A glutamate in the company of histidines marks the site studied here, on a cupin from Cupriavidus. In the starting design, a minibinder of 91 residues, the backbone of the last residue lay against this polar cluster. Every structure and every change in binding described below was computed from modelled interfaces, and none was measured.

Target sequence: MMEDVEKLTILRGEDLSWESDGRRGFFEYCDLGMRKATSGRYLVHLIRATASMESPIGGHRHIVDLQVVYMLKGWMKLWHEGHGEVTLKAGDCMYQPGGLTHGALDWSADFECLEVISPGNFSTLESETEAA

Starting binder sequence: SKEEYEKRHKEGIELLKKLAEYYTKQIGDPEDKKEAERLFSVYLEAFKNRDEEKYIYFNKEVEKLRRTNSLLNQIFNPVVDEVEKPLRRYI

Structure prediction before any mutation:
């Protein structure tokens, strides 16, 4: 009956912590604690550009049930296979379907977004497709 | 780079085999152990062959365990997270 009991979890804004993933200098990530709170079911984090580097993100796709990106600051230019290029700006919200090959071409120095993903331990598959 | 990705993928295959064996050995119930072995085998094939359909099947089966066998369900999250993290991309 009692699996891990998921509890009300509140992360306060003053306690946010930004970290790199240790591989690239162009993004930092602020974990909002939801993956742990939900035993891996949901990942919720903030992503922001750093001042150190801008590099295109090559083609890939995610094995997800849900991926939502809500733009908080700046802009990001993406491409999606079969759909061409799109630029998201502050206030825009994107639902990105699982299995859709995509990549990022550029972003503003102040880019920041909220990303919500399920499952939180999702898989990424590389693609041979590059931006057109 | 593609070379770095392939290296991390190869390391992930070995890590998955190790973690699957480690967690499966700790299962006492024989039917749960057999189901874990089955699902880890599906996941290994999905990961090794980059097989999207097997990934989807695996994810659905593990999600069903949340309702039917929560203790068994909890074994998969740490394995999947450790194996996928080096390859994972966001946005």
């Amino acid at each position: 009956m009692m699996e891990d009991v998921e509890k009300l979890t509140i992360l306060r804004g003053e306690d946010l912590s930004w970290e790199s993933d240790g591989r690239r200098g162009f993004f930092e990530y602020c974990d909002l604690g939801m993956r742990k709170a939900t035993s891996g079911r949901y990942l919720v984090h903030l992503i922001r550009a750093t001042a150190s580097m801008e590099s295109p993100i090559g083609g890939h796709r995610h094995i997800v049930d849900l991926q939502v990106v809500y733009m908080l600051k700046g802009w990001m230019k993406l491409w999606h296979e079969g759909h061409g290029e799109v630029t998201l700006k502050a206030g825009d919200c994107m639902y990105q379907p699982g299995g859709l090959t995509h990549g990022a071409l550029d972003w503003s120095a102040d880019f920041e977004c909220l990303e919500v993903i399920s499952p939180g331990n999702f898989s990424t598959l590389e693609s041979e497709t590059e931006a057109a | 780079s593609k070379e770095e990705y392939e290296k991390r993928h190869k390391e992930g295959i070995e890590l998955l085999k190790k973690l699957a064996e480690y967690y499966t050995k700790q299962i006492g119930d024989p039917e749960d152990k057999k189901e874990a072995e089955r699902l880890f085998s599906v996941y290994l094939e999905a990961f090794k062959n980059r097989d999207e359909e097997k990934y989807i099947y695996f994810n659905k089966e593990v999600e069903k365990l949340r309702r039917t066998n929560s203790l068994l369900n909890q074994i998969f999250n740490p394995v999947v997270d450790e194996v996928e993290k080096p390859l994972r991309r966001y946005i």

Each mutant was compared with its parent, the best design up to that point, and its edits were carried forward only if it improved on that parent. All edits were made in the binder.

With Tyr55→Val and Val80→Phe, predicted binding was on par with that of the parent. On helix 3, Tyr55 had lain against the target's Ile63, Ser123 and Leu125, of which the shorter valine reached only Ile63. On helix 4, phenylalanine rested on the target's Asn121 as Val80 had. Neither size seemed critical, unless the effects cancelled.

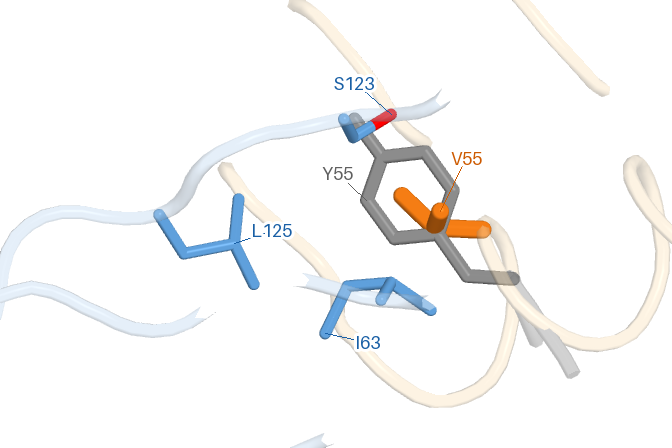
Tyr55→Val beside Ile63, Ser123 and Leu125, with the old side chain gray, the new one orange and the target's residues blue. Only one of the repeated predictions is pictured each time, with dashes for its possible hydrogen bonds; some don't hold up in repeat predictions, and the text doesn't count them.

The mutant carrying Val80→Ser and Glu84→Gln had a lower predicted affinity than the parent. Glutamine preserved the hydrogen bond and packing between helix 4 and the target's Ser123. Serine, however, only grazed the target's Asn121, and the binder's Arg88 lost its bond to that residue's backbone. Thinner cover over Asn121 was a plausible cause, although the lost charge at position 84 may have contributed.

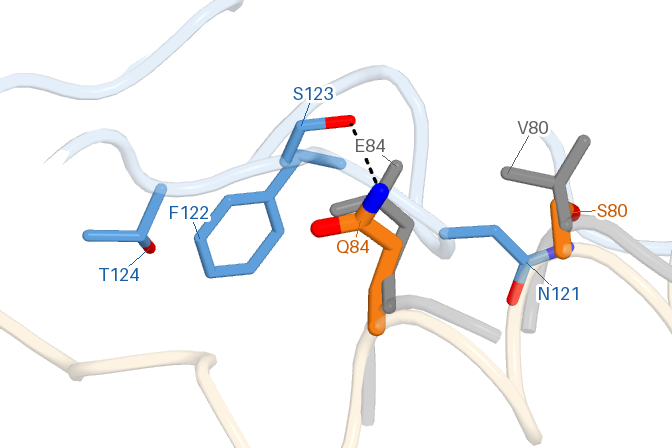
Glu84→Gln and Val80→Ser with the target's Asn121, Phe122, Ser123 and Thr124.

After Arg66→Leu, Arg88→Tyr and Arg89→Thr, modelled binding fell sharply. Leucine still lay against the target's Arg41, and the larger changes were in the binder's C-terminal tail. Arg88 had hydrogen-bonded to the backbone of the target's Asn121 and Phe122, which tyrosine merely brushed. Thr89 stayed on the target's His60 but gave up the bonds to Gly58 and Thr124 and the salt bridge with Glu126. Together these losses probably loosened the tail.

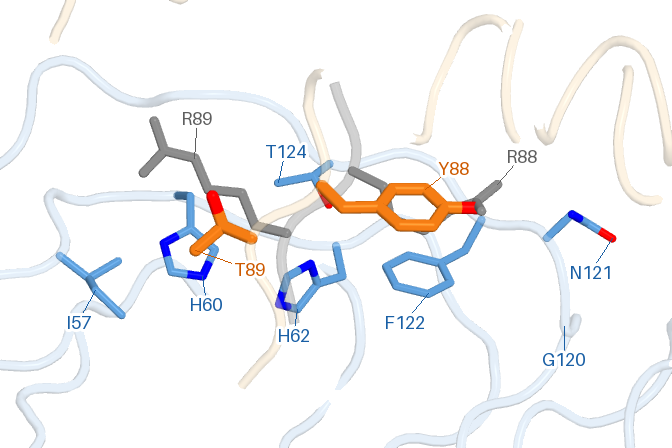
Arg89→Thr and Arg88→Tyr with the target's His60, Asn121, Phe122 and Thr124.

Ser70→Thr and Pro86→Leu, both in helix 4, left computed binding about level with the parent's. Position 70 had hardly reached the target to begin with. Position 86 bonded to the target's Arg23 through its backbone, which leucine could do as well as proline.

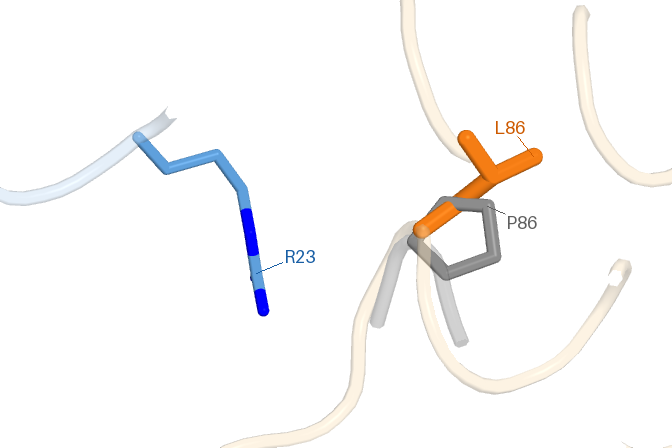
Pro86→Leu next to the target's Arg23.

The combination of Tyr5→Trp, Arg66→Tyr and Glu84→Met gave much the same predicted affinity as the parent. Tryptophan on helix 1 largely withdrew from the target's Glu126, which formed a salt bridge with the binder's Arg8 instead. Tyr66 removed a positive charge beside the target's Arg41 and also reached Ser39. Met84 packed against the target's Ser123 without a hydrogen bond, while the binder's Tyr43 supplied one. Gains and losses appeared to balance.

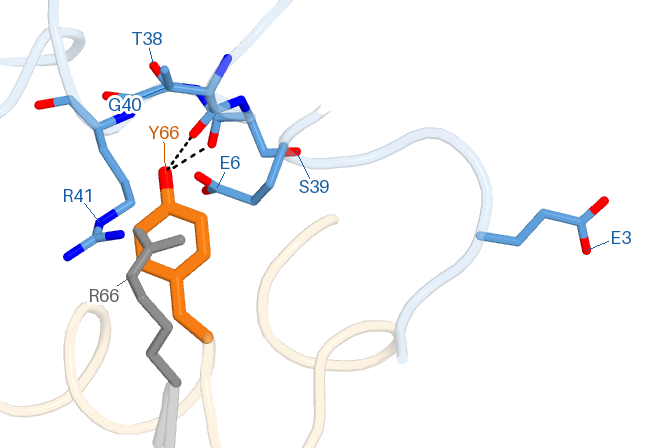
Arg66→Tyr near the target's Ser39, Gly40 and Arg41.

Glu84→Asp and Ile91→Val reduced modelled binding. Aspartate maintained the contacts with the target's Ser123. The terminal Ile91 had packed among the target's Ile47, Met76 and Phe111, with its backbone bonded to His60, His62, His102 and Glu115. Valine, one carbon smaller, lost Phe111 and the bond to His62, suggesting that it underfilled the pocket.

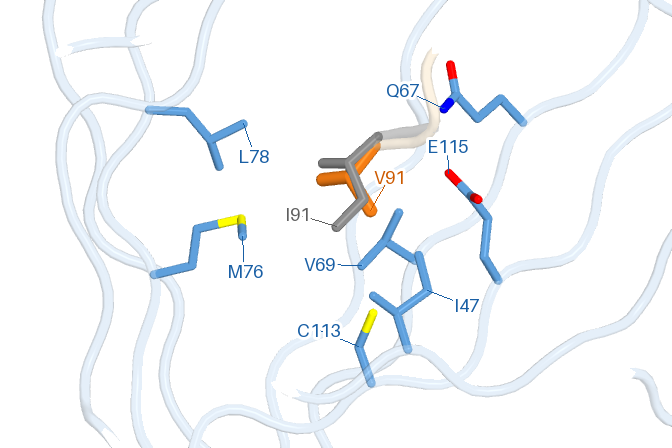
Ile91→Val among the target's Ile47, Met76, Leu78 and Glu115.

With Tyr5→Arg and Asn59→Tyr, predicted binding was better than the parent's. Arg5 added a salt bridge to the existing packing on the target's Glu126. On helix 3, Asn59 had scarcely reached the target, whereas tyrosine lay against Ile63, Pro119, Phe122 and Ser123 and hydrogen-bonded to Ser123 and the backbone of Asn121. A long ring with a polar tip seemed well suited to this mixed surface, though the share of each edit was unknown. This mutant became the parent.

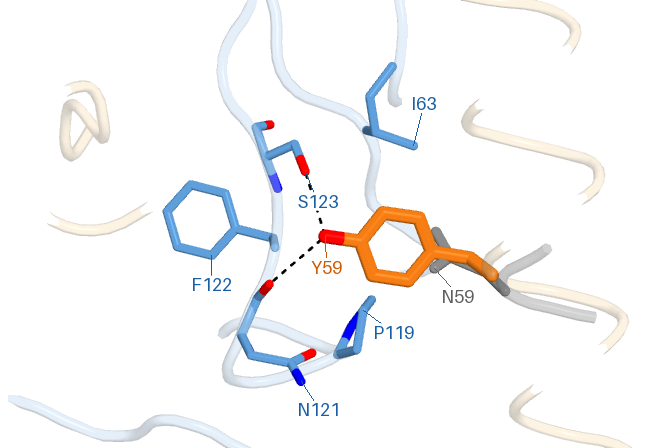
Asn59→Tyr with the target's Ile63, Pro119, Asn121, Phe122 and Ser123.

The Ser70→Pro and Tyr90→Trp mutant had a lower computed affinity. Tyr90 had nestled among the target's Tyr29, Leu43, His45 and Phe122. Tryptophan retained these, reached Ile47 and Ile117, and hydrogen-bonded to Tyr29, so its own contacts did not explain the decline. The binder's neighbouring Arg89 lost bonds to the target's Gly58 and His60, perhaps a sign that the larger ring displaced the tail. Pro70 made no lasting contact but could have disturbed helix 4.

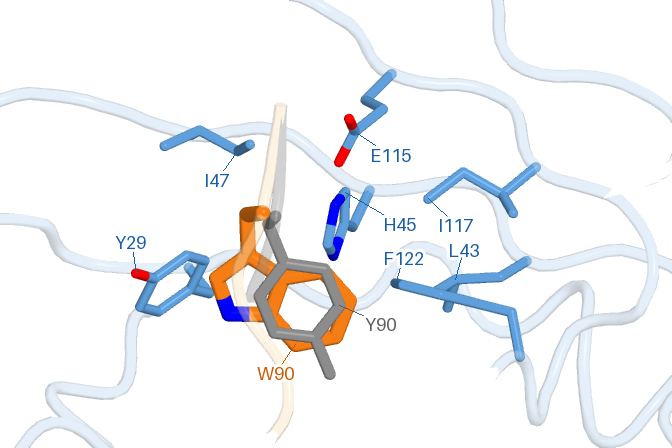
Tyr90→Trp among the target's Tyr29, Leu43, His45, Ile47, Ile117 and Phe122.

After Arg8→Gln, Arg50→Lys and Glu84→Tyr, predicted binding dropped steeply. Gln8 drew back from the target's Arg23, and position 50 remained marginal. Tyr84 exchanged the hydrogen bond to the target's Ser123 for one to the backbone of Thr124. Elsewhere, the binder's Tyr59 stopped packing on Ser123, and Arg5 lost its salt bridge. Since methionine had been tolerated at position 84, crowding by the rigid ring was a likelier cause than the missing bond.

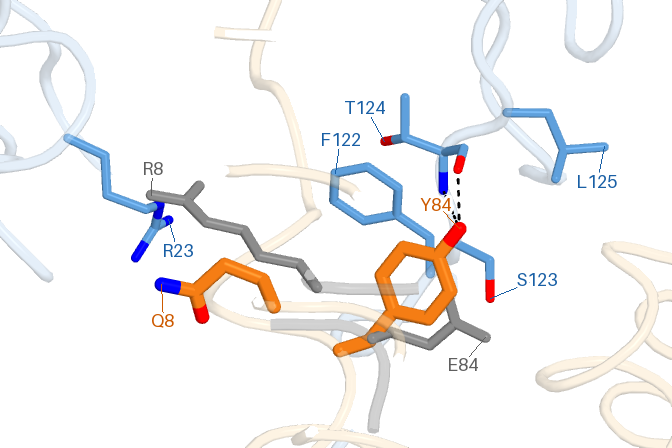
Glu84→Tyr and Arg8→Gln with the target's Arg23, Ser123 and Thr124.

Tyr59→Arg, Asn77→Ser and Arg88→Asp made computed binding far worse than the parent's, and the binder could no longer be placed reliably on the target. All three original residues had hydrogen-bonded to the target's Asn121, approaching from helix 3, helix 4 and the tail. Replacing them together probably undid the hold on this loop, but there were no dependable new contacts from which to apportion the loss.

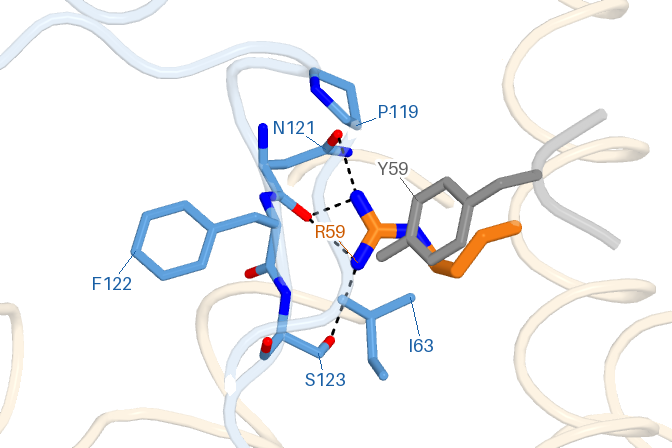
Tyr59→Arg with the target's Ile63, Pro119, Asn121, Phe122 and Ser123.

The mutant with Glu52→Trp and Asn77→Tyr had about the same predicted affinity as the parent. On helix 3, tryptophan spread over the target's Arg61, Ile63, Gly99 and Leu125 but forfeited the salt bridge with Arg61. Tyr77 traded hydrogen bonds to the target's Ser39 and Asn121 for one to Arg35, and packed against Gly40, Gly120 and Asn121. The added surface may simply have offset the lost polar contacts.

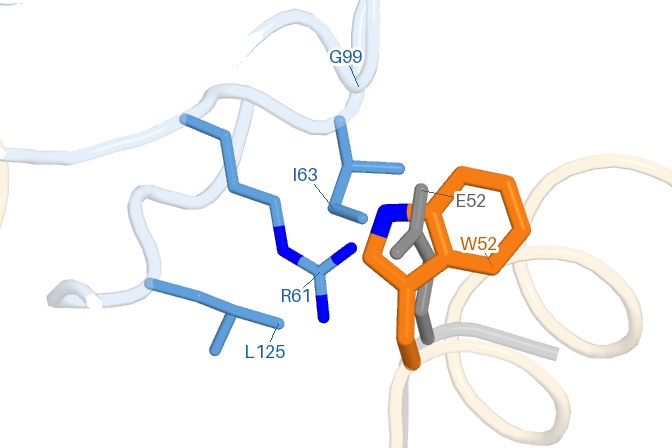
Glu52→Trp with the target's Arg61, Ile63, Gly99 and Leu125.

Asp81→Gly and Glu84→Gln weakened modelled binding. Glutamine again held the target's Ser123, but glycine removed the salt bridge with Arg35 and is a poor helix former. The binder's Asn77 and Arg88 also lost their bonds to the target's Asn121. This pointed to Asp81 as a support for helix 4, although glutamine at position 84 had now appeared in two weaker mutants and could not be cleared.

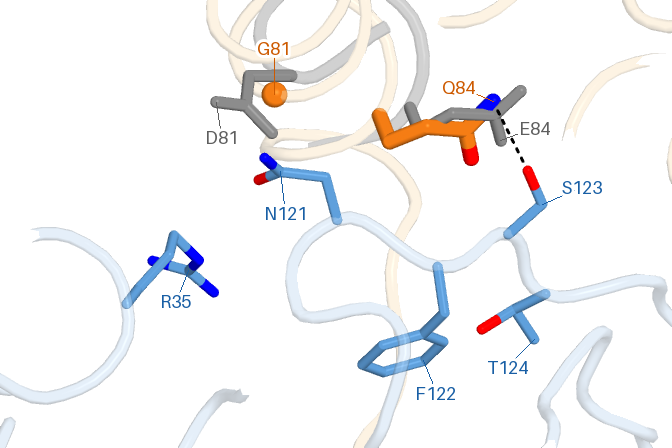
Glu84→Gln and Asp81→Gly with the target's Arg35, Asn121 and Ser123.

With Glu61→Gln, Val62→Ser and Asn77→Tyr, predicted binding surpassed the parent's. Positions 61 and 62, on helix 3, had no persistent contact with the target before or after. Tyr77 packed against the target's Gly40 and Asn121 and hydrogen-bonded to the backbone of both, while the binder's Asp81 settled onto Asn121 and Tyr90 onto Ile117. Backbone left exposed by a glycine plausibly suited the flat ring. Yet the same tyrosine had brought no net gain alongside Trp52, so its effect may have depended on context. All three edits passed into the new parent.

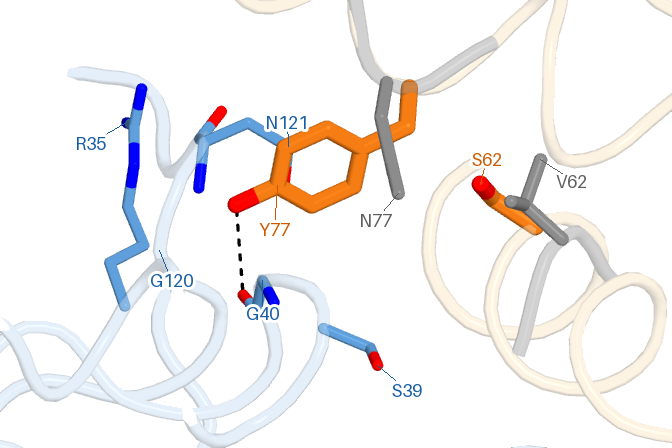
Asn77→Tyr and Val62→Ser with the target's Arg35, Ser39, Gly40 and Asn121.

Arg8→Asn and Arg89→Gln left computed affinity essentially the same. Asn8 fell out of contact with the target's Arg23, losing packing but also a like-charge encounter. Gln89 gave up the salt bridge with the target's Glu126, hydrogen-bonded to Arg24 and His60, and preserved the packing and backbone bond at Thr124. A positive charge here appeared dispensable.

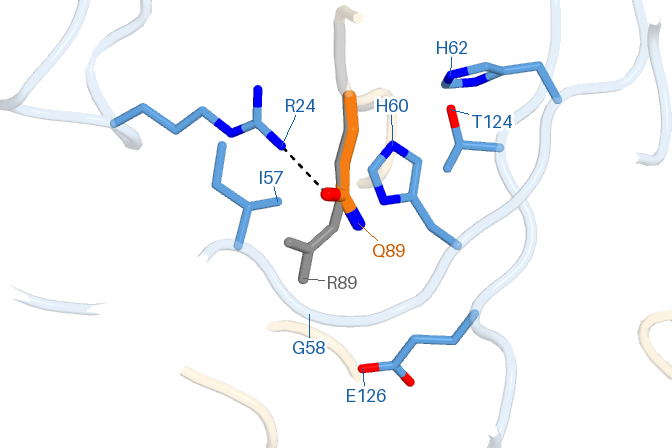
Arg89→Gln with the target's Arg24, His60, Thr124 and Glu126.

After Tyr59→His and Tyr77→His, predicted binding was greatly reduced. His59 still bonded to the target's Ser123 and touched Ile63 and Phe122, but lost Pro119 and the backbone bonds to Asn121 and Ser123. His77 retained only its packing on Gly40. The shorter rings apparently could not span the distances that the tyrosines had, and neither now held the target's Asn121.

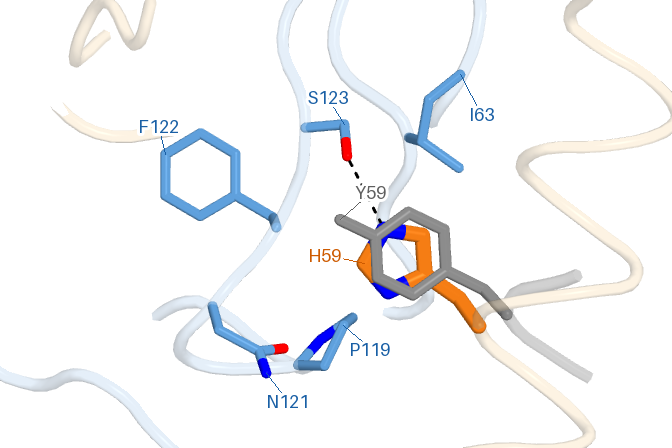
Tyr59→His with the target's Ile63, Pro119, Asn121, Phe122 and Ser123.

With Glu52→Asp, Tyr59→Phe and Leu87→Pro, modelled binding was far below the parent's, and the binder shifted on the target. The shorter Asp52 lost the salt bridge with the target's Arg61. Phe59, lacking a hydroxyl, left Asn121, Phe122 and Ser123 and lay against Ile63, Val64, Asp65 and Pro119. The binder's Arg5 also parted from Glu126. The hydroxyl may have fixed the position of helix 3, though Pro87, which made no steady contact, could also have distorted the end of helix 4.

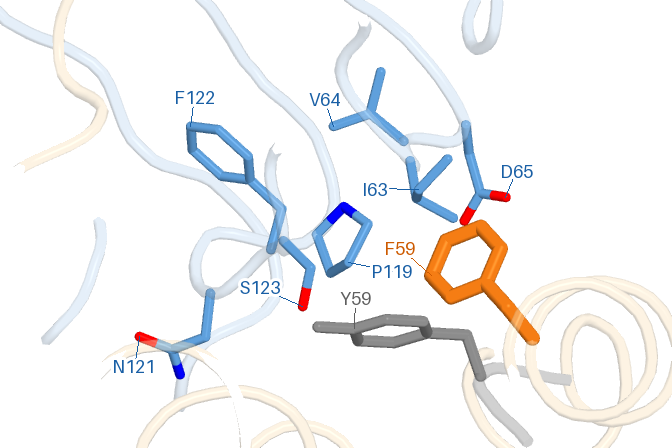
Tyr59→Phe with the target's Ile63, Val64, Asp65, Pro119 and Ser123.

The Arg8→Glu and Arg89→Ile mutant matched the parent in predicted affinity. Glu8 turned the like-charge encounter with the target's Arg23 into a salt bridge, while the binder's Arg88 lost its backbone bond to that residue. Ile89 surrendered the salt bridge with the target's Glu126 but kept the packing on His60 and Thr124 and the backbone bond to Thr124. Glutamine had kept these too and threonine had not, suggesting that contact with Thr124 mattered more than charge.

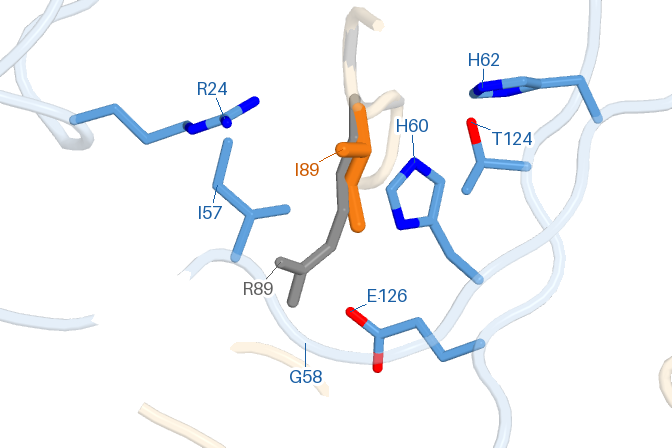
Arg89→Ile with the target's Arg24, His60, Thr124 and Glu126.

The best design overall carried Tyr5→Arg, Asn59→Tyr, Glu61→Gln, Val62→Ser and Asn77→Tyr. It was predicted to bind far better than the starting design, through a confidently modelled interface.

Final binder sequence: SKEEREKRHKEGIELLKKLAEYYTKQIGDPEDKKEAERLFSVYLEAFKNRDEEKYIYFYKQSEKLRRTNSLLNQIFYPVVDEVEKPLRRYI

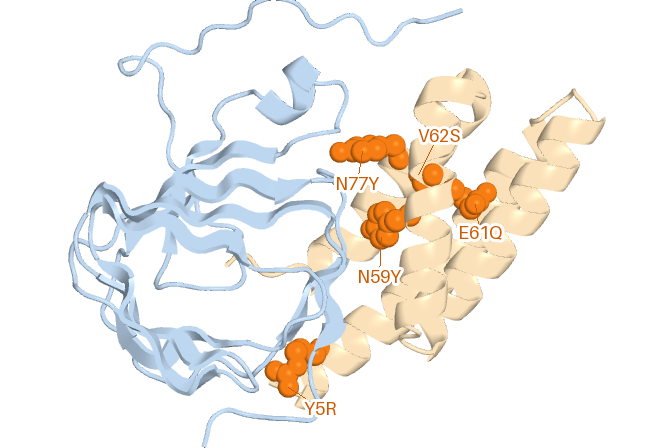
The whole final complex, with the target pale blue, the binder pale orange and the side chains that differ from the start as orange spheres.

Although no edit was tested alone, the predictions favored a binder that surrounded the target's segment from Pro119 to Ser123 and seated its tail beside the histidines and Glu115. Around that segment they favored tyrosines at binder positions 59 and 77 and arginine at 88, all long enough to hydrogen-bond to the target's backbone, supported by a nonpolar residue at 80 and glutamate at 84. In the tail they favored tyrosine at 90, isoleucine at 91, and a residue at 89 that stayed against the target's His60 and Thr124, whether charged or not. At the edges, the preferred design paired its Arg5, Glu52 and Asp81 with the target's Glu126, Arg61 and Arg35, respectively, while positions 8, 55, 66 and 86 tolerated change. The weaker predictions argued against shortening the side chains that held the target's Asn121 or filled the terminal pocket, removing the hydroxyl at 59, enlarging 84 or 90 with a bulky ring, and introducing glycine or proline into helix 4.